Student: How does a binder grip a surface made mostly of leucines, valines and aromatic rings, with few polar groups to guide it? That is the problem on this RTX toxin-activating lysine-acyltransferase from Burkholderiales.

The target sequence is: MLQQAANRHTLLSELEWRVMPALVLNQAKLYLKDEAPVAFVSWAKLSEEVAQRYQAGPHQLTLADWASGEQIWLIDVFTPYGGAQEVLRNLREKVFAGQVLRQLVPVGSAQVKLVTWPATEAGTS

The starting minibinder is: NKKRKKKIKKIIKKYLKEFEKDMDKFFKKFPKKKSPAFFFLAILKVYLLVFKKIRKEVKDPEDLAYIHKVLSKPFFKYIKYILN

The two are predicted to dock like this:
Amino acid sequence: MLQQAANRHTLLSELEWRVMPALVLNQAKLYLKDEAPVAFVSWAKLSEEVAQRYQAGPHQLTLADWASGEQIWLIDVFTPYGGAQEVLRNLREKVFAGQVLRQLVPVGSAQVKLVTWPATEAGTS
Amino acid sequence: NKKRKKKIKKIIKKYLKEFEKDMDKFFKKFPKKKSPAFFFLAILKVYLLVFKKIRKEVKDPEDLAYIHKVLSKPFFKYIKYILN
């Protein structure tokens, strides 16, 4: 019970900077099944300078940072009912075909790992 | 300036009403017990769709930031409510 309350407060404190910019900028996609939303993904468009700062830390972005450049960085991949692989495939093949995708993924206590998905070259193949 | 602010105020009132209507529609369509994850996604969907419509009517980034500042308040109120 107390752990759930702490998780709720952590989620609320992060929504302002992690989620709301995506909704305002329309840099997000909802996935539906039978008219019910089942997944939410969001991305920032970063300049190289902002991307380097984001990687180095703190791992947060301002509203201005979210639209600072052209690099596609996944911020949230929220799949509470599973299906993350299908969502990522859709992002790589349909939404961002021909573009490199990047994401900072937590790998432990206060540490992150850069994950990169190379561009699909389908349009030239 | 005063005319522009009055227009923005009308837009905010219009889309707050639309937000409430769309949330009610989701609850009626899915009347059985729903998880916090379901309601979270529903609130995100409504806010995203509402802002997509706002962006068709409002182009000035400063106006969009102000509308967001005002509309985010009820958004977080609903989030807090569904998370208990």
């Amino acid at each position: 019970m107390l752990q759930q309350a702490a998780n709720r407060h952590t989620l609320l404190s992060e929504l302002e900077w992690r989620v709301m910019p995506a909704l305002v900028l329309n840099q997000a996609k909802l996935y539906l099944k039978d008219e019910a939303p089942v997944a939410f993904v969001s991305w920032a468009k970063l300049s190289e300078e902002v991307a380097q700062r984001y990687q180095a830390g703190p791992h947060q972005l301002t509203l201005a940072d979210w639209a600072s450049g052209e690099q596609i960085w996944l911020i949230d991949v929220f799949t509470p009912y599973g299906g993350a692989q299908e969502v990522l495939r859709n992002l790589r093949e349909k939404v961002f075909a021909g573009q490199v995708l990047r994401q900072l993924v937590p790998v432990g206590s206060a540490q992150v790992k850069l994950v990169t998905w190379p561009a699909t070259e389908a349009g030239t193949s | 300036n005063k005319k522009r602010k009055k227009k923005i105020k009308k837009i905010i009132k219009k889309y707050l009403k639309e937000f409430e209507k769309d949330m009610d529609k989701f609850f009626k369509k899915f009347p059985k017990k729903k998880s916090p994850a379901f309601f979270f996604l529903a609130i995100l969907k409504v806010y995203l769709l509402v802002f997509k419509k706002i962006r068709k009517e409002v182009k000035d980034p400063e106006d969009l930031a102000y509308i967001h500042k005002v509309l985010s308040k009820p958004f977080f109120k609903y989030i807090k409510y569904i998370l208990n």

Tutor: Burying such groups away from water is favorable, but shapes must match and buried polar atoms need partners. None of these binders has been made or assayed, so every structure and outcome is a prediction.

Student: Could L41Y+F75W give the binder a tighter hold on the target?

Tutor: No, a far looser hold is predicted, with no reliable pose. Binder Leu41 nestles among target Pro37, Val38, Ala39, Phe40, Phe78 and Pro80, while binder Phe75 touches target Met20. Either larger ring might crowd its site.

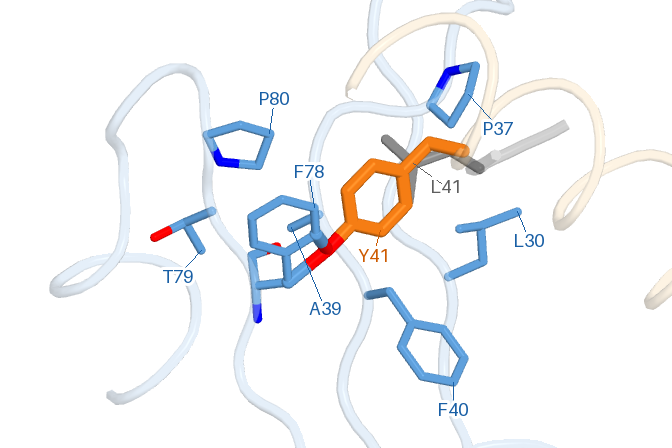
L41Y near target Pro37, Phe40 and Phe78, with the old side chain gray, the new one orange and target residues blue. The close-ups each come from a single predicted structure, whose polar contacts are dashed; the discussion ignores those that don't recur across predictions.

Student: True or false: F26N+L41Y+R55A binds less tightly than the running best.

Tutor: True, much less in the prediction, and its placement is uncertain. Besides replacing Leu41, it removes binder Phe26's ring from target Pro37 and binder Arg55's hydrogen bond to the target Val24 backbone.

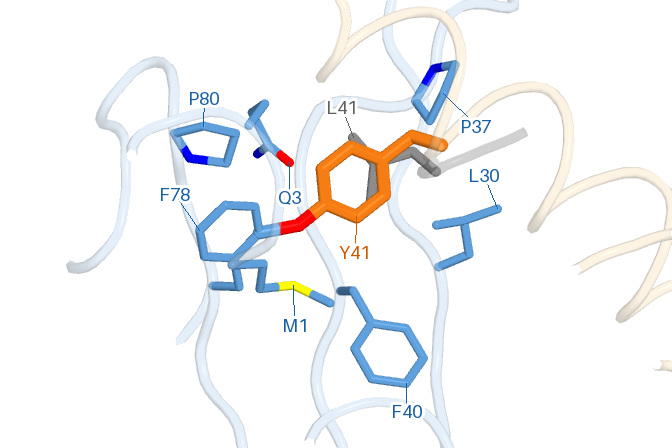
L41Y beside target Pro37, Phe40 and Pro80.

Student: Should I expect A37S+K52E+F75Y to boost binding?

Tutor: No, expect about the same, so the starting design stays. Binder Ser37 meets target Pro80 as alanine does, Glu52 has no steady partner, and Tyr75 leaves target Met20. Binder Arg55 trades target Val24 for hydrogen bonds to Leu23 and Asn26, perhaps compensating.

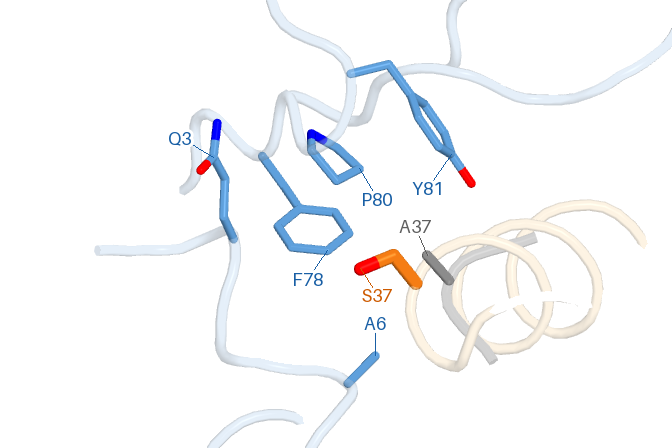
A37S near target Pro80 and Tyr81.

Student: Could A37N+Y47F tighten the hold?

Tutor: Yes, a tighter hold is predicted, making this the running best. Binder Asn37 reaches target Phe78 as well as Pro80. Binder Phe47 keeps target Met20 and Leu23, and binder Leu44 gains Leu23. Longer reach or shedding a hydroxyl beside greasy residues could explain it.

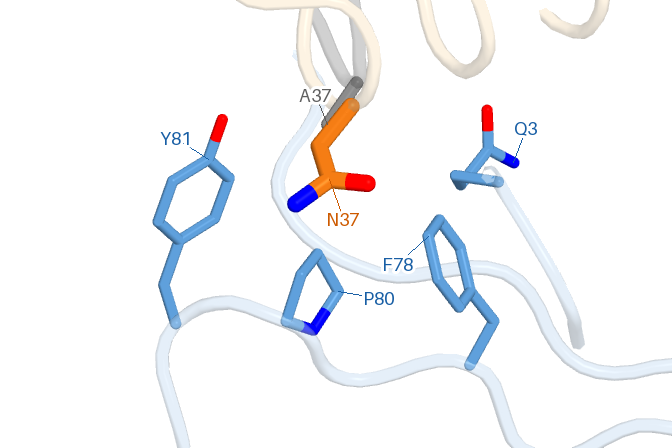
A37N beside target Phe78 and Pro80.

Student: True or false: P36I+L41I+F51Y binds less tightly than the running best.

Tutor: True, far less, and the model finds no dependable pose. Binder Pro36 only grazes the target, but Leu41 sits against its strands and Phe51 against its Val24. Isoleucine branches nearer the backbone than leucine and may fit poorly, though the other changes could contribute.

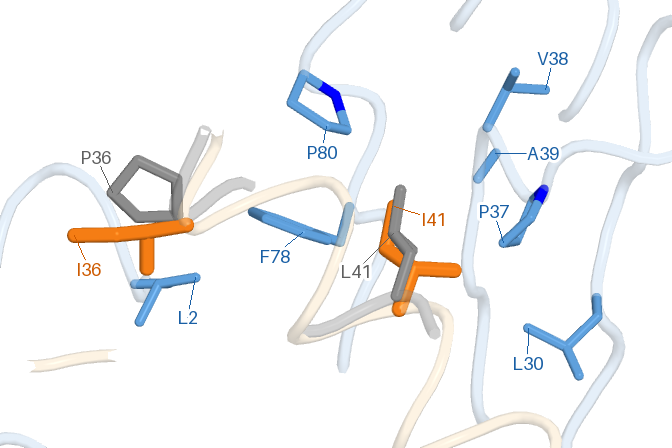
L41I and P36I with target Pro37, Val38 and Phe78.

Student: Should I expect a boost from N37F+F38L+F47L?

Tutor: No, expect little difference, so none is kept. Binder Phe37 adds target Tyr81, and Leu38 meets target Pro37 while its backbone hydrogen-bonds to Tyr81. Binder Leu47 loses target Met20, however, so gains and losses may cancel.

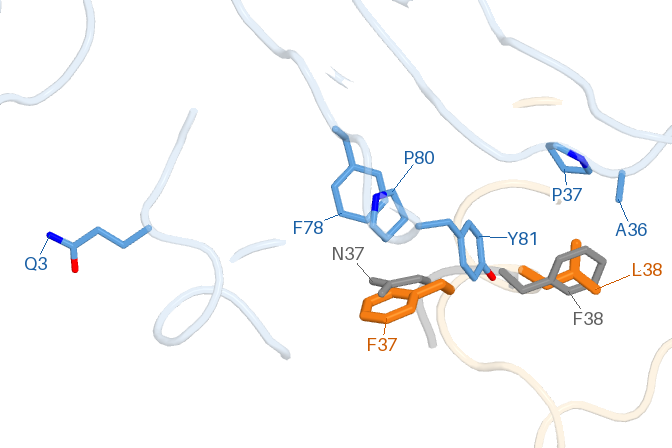
N37F and F38L near target Pro37, Pro80 and Tyr81.

Student: Could K29E+F38L+F47I give a tighter hold?

Tutor: No, the computed hold is much looser, with no trustworthy pose. Binder Lys29 forms a salt bridge with target Glu35, which glutamate would repel. Binder Ile47 might also fit target Met20 and Leu23 poorly. F38L is less suspect, being tolerated in the previous trial.

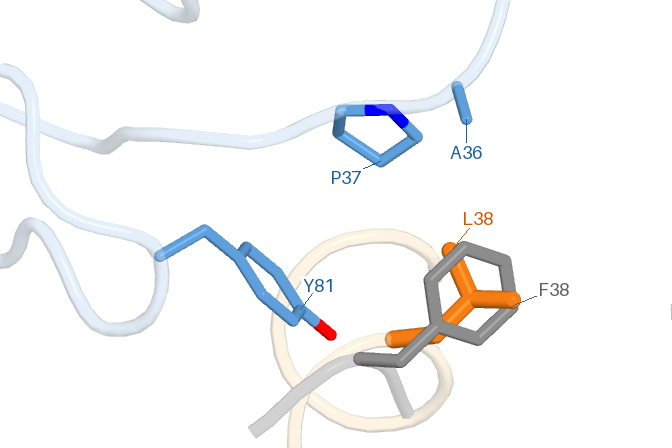
F38L beside target Ala36, Pro37 and Tyr81.

Student: True or false: S35F+L41Y+K80Y binds less tightly than the running best.

Tutor: True, by a wide predicted margin, and the pose is unresolved. Rings replace binder Ser35, which brushes target Tyr81, and binder Lys80, which lies on target Leu12. L41Y is a recurring suspect, but is never tried alone.

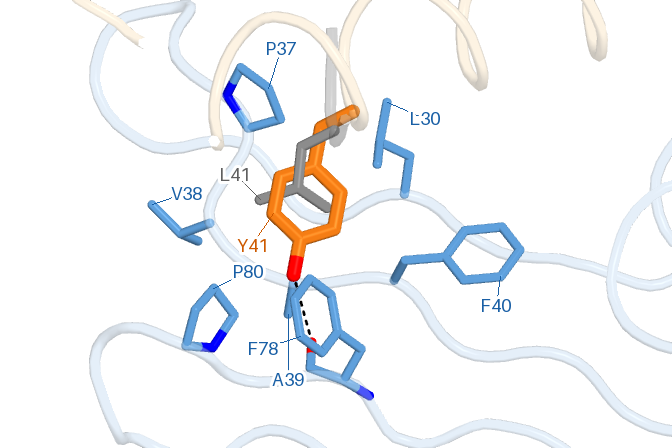
L41Y among target Val38, Ala39 and Phe78.

Student: Should I expect L41Y+L44R to boost binding?

Tutor: No, expect a steep decline and no convincing pose. Binder Leu44 rests on target Leu23 and Phe40, so arginine would probably bury an unpaired charge, one helical turn from the bulky tyrosine.

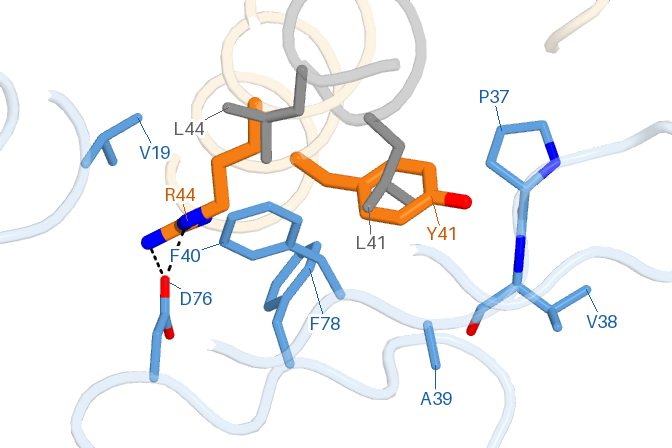
L41Y and L44R near target Val19, Phe40 and Phe78.

Student: Could S35D+V50I+K80R tighten the hold?

Tutor: Yes, the modelled hold is tighter, and all three carry forward. Where serine only brushes target Tyr81, binder Asp35 hydrogen-bonds and packs with it. Binder His68 also gains target Pro21. Neither Ile50 nor Arg80 steadily touches the target, so aspartate is the likeliest contributor, though unproven.

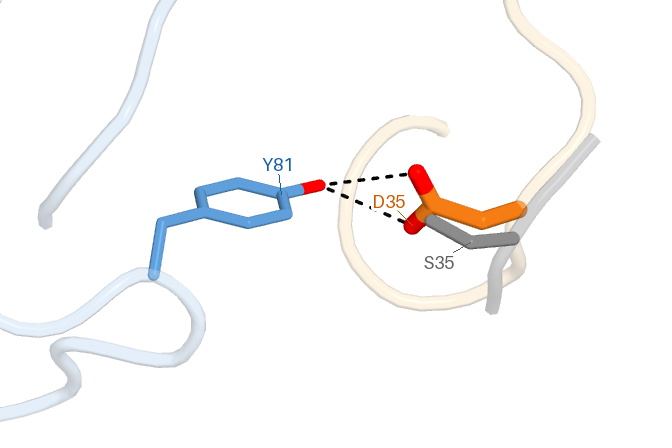
S35D beside target Tyr81.

Student: True or false: K45Y+L48N+F76Y binds less tightly than the running best.

Tutor: False; it is predicted to bind more tightly and becomes the running best. Binder Tyr45 covers target Leu30, Leu32 and Pro37, where lysine reaches only Leu30, and a broad ring plausibly suits that nonpolar patch. Binder Asn48 keeps target Leu23 and swaps Ala28 for Leu30. Binder Tyr76 keeps target Leu12 but loses Glu16.

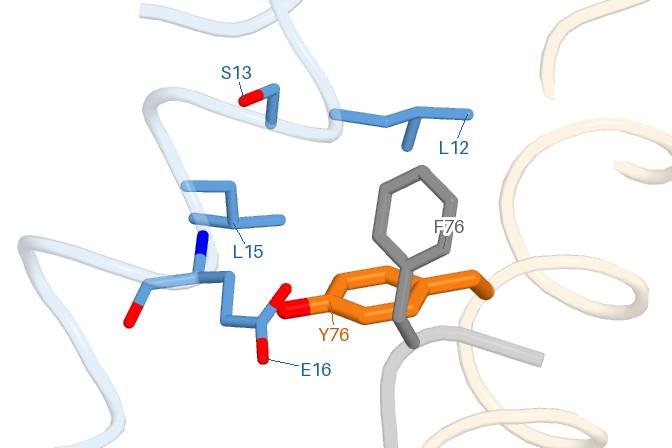
F76Y near target Leu12, Leu15 and Glu16.

Student: Should I expect a boost from R55A+L64R+K69H?

Tutor: No, expect similar binding, so the running best stands. Binder Ala55 gives up hydrogen bonds to target Leu23 and Asn26, Arg64 loses target Val24, and His69 has no steady partner. Binder Phe51 gains target Met20, Leu23 and Val24, possibly offsetting those losses.

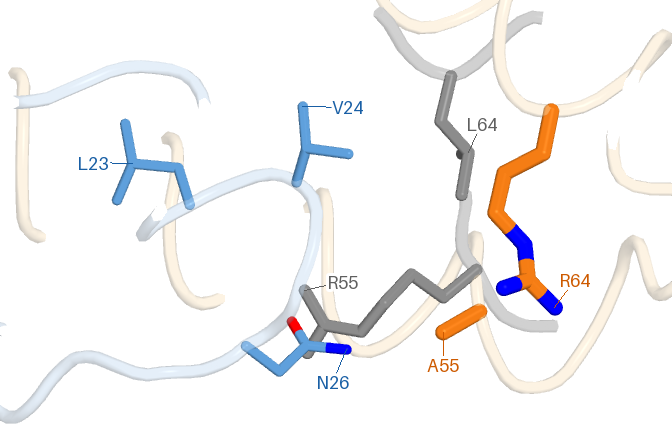
R55A and L64R near target Leu23, Val24 and Asn26.

Student: Could A42S+P61V give a tighter hold?

Tutor: No, the predicted hold stays similar, and neither is kept. Binder Ser42, like alanine, just skims target Pro37. Binder Val61 reaches target Leu25 and Leu63 where proline makes only glancing contact, apparently adding little.

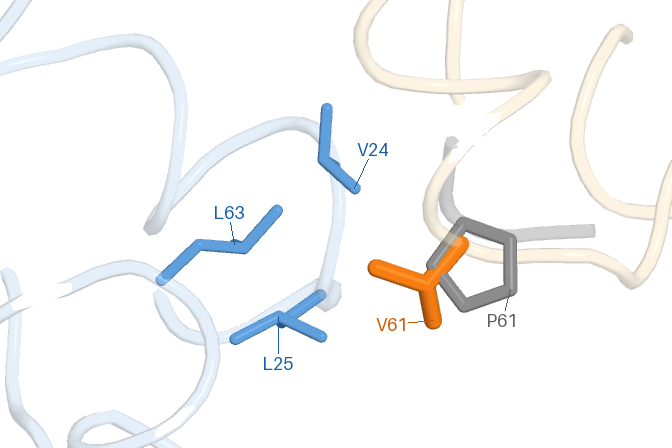
P61V with target Val24, Leu25 and Leu63.

Student: True or false: F26V+D35F+R55Q binds less tightly than the running best.

Tutor: True, far less by prediction, with the pose in doubt. Phenylalanine cannot keep binder Asp35's hydrogen bond to target Tyr81, and valine offers target Pro37 less surface than binder Phe26. Since losing Arg55 is tolerated earlier, those two seem likelier causes.

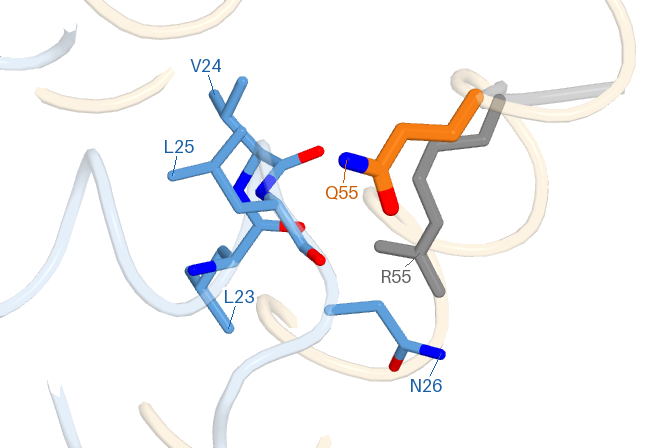
R55Q, laid onto the earlier design's pose, near target Leu23 and Asn26.

Student: Should I expect L49E+I54P+P61V to boost binding?

Tutor: Yes, a boost is predicted, and this becomes the running best. None of the three steadily touches the target, so direct contacts don't explain it. Binder Phe51 gains target Met20, Leu23 and Val24 while other contacts lapse. Proline might reshape the second helix, but that is speculation.

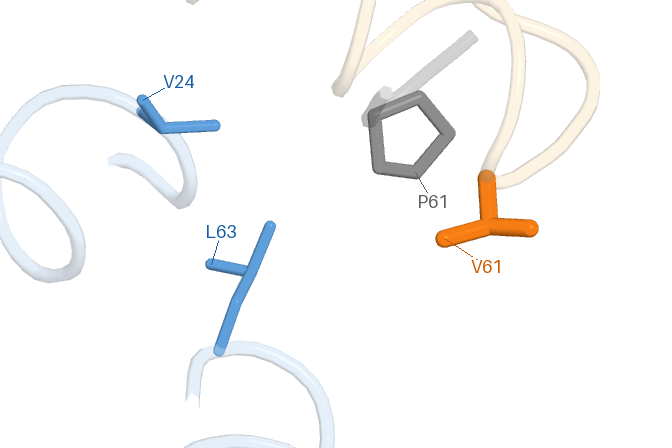
P61V near target Val24 and Leu63.

Student: Could F40L+L41E+A42D tighten the hold?

Tutor: No, a far looser hold is expected, with no credible pose. Binder Phe40's ring leaves target Leu15 and Phe78, and two acids arrive by the target's nonpolar strands. Stripping water from Glu41 there would probably be costly.

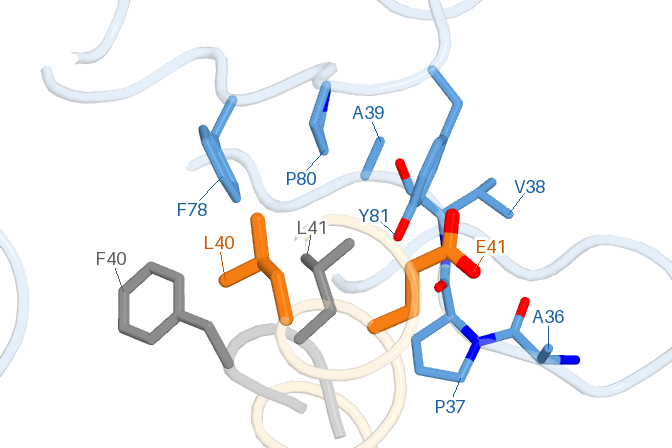
L41E and F40L, laid onto the earlier design's pose, near target Pro37, Ala39 and Phe78.

Student: True or false: F38L+L41A+A42M binds less tightly than the running best.

Tutor: True, much less in the model, again without a reliable pose. Alanine would probably leave binder Leu41's pocket underfilled, and Met42 may crowd target Pro37. Binder Leu38 could still bond to target Tyr81 through its backbone.

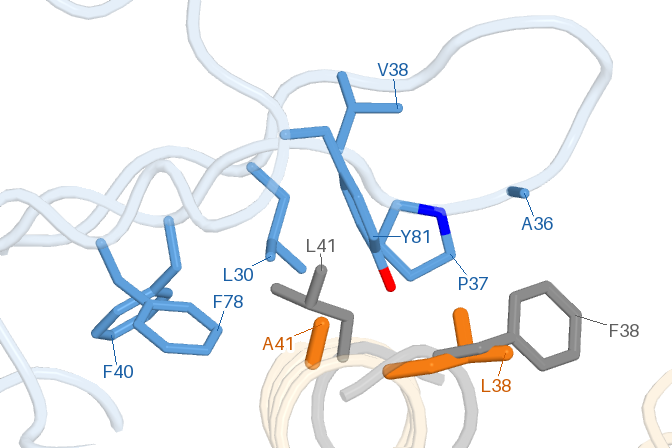
L41A and F38L near target Pro37, Phe40 and Tyr81.

Student: Which design is best overall?

Tutor: The one completed by L49E+I54P+P61V, which also carries A37N+Y47F, S35D+V50I+K80R and K45Y+L48N+F76Y. It is predicted to bind far better than the start, with a confidently modelled interface.

Its sequence is: NKKRKKKIKKIIKKYLKEFEKDMDKFFKKFPKKKDPNFFFLAILYVFNEIFKKPRKEVKDVEDLAYIHKVLSKPFYKYIRYILN

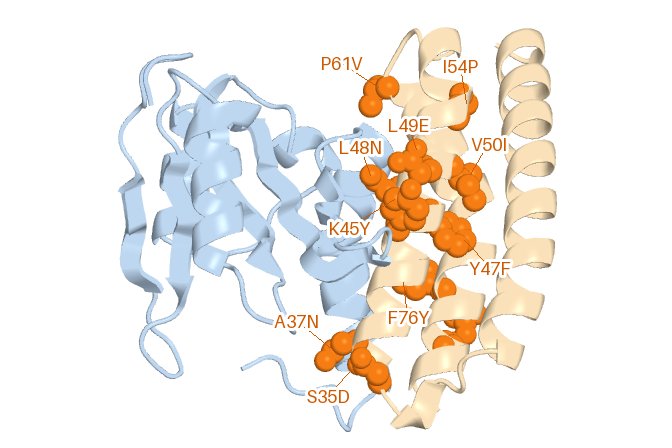
The final complex, with the target pale blue, the binder pale orange and side chains that differ from the start as orange spheres.

Student: What does this target want from a binder?

Tutor: The predictions favor a nonpolar core on the binder's second helix: Leu41 against the target's strands, flanked by Phe40 and Leu44, with Tyr45 over target Leu30, Leu32 and Pro37. Binder Phe51, Phe75, Ile79 and Leu83 supply hydrophobic cover for the target's helices.

They also favor polar groups with partners: binder Asp35 and the Phe38 backbone bond to target Tyr81, and in the final model binder His68 and Tyr76 bond to target Glu16.

Avoid replacing binder Leu41, since larger, smaller, differently branched and charged substitutes all accompany large predicted losses. Be wary too of arginine at binder position 44, glutamate at 29 and phenylalanine at 35. Because changes always come in groups, each of these preferences remains an inference.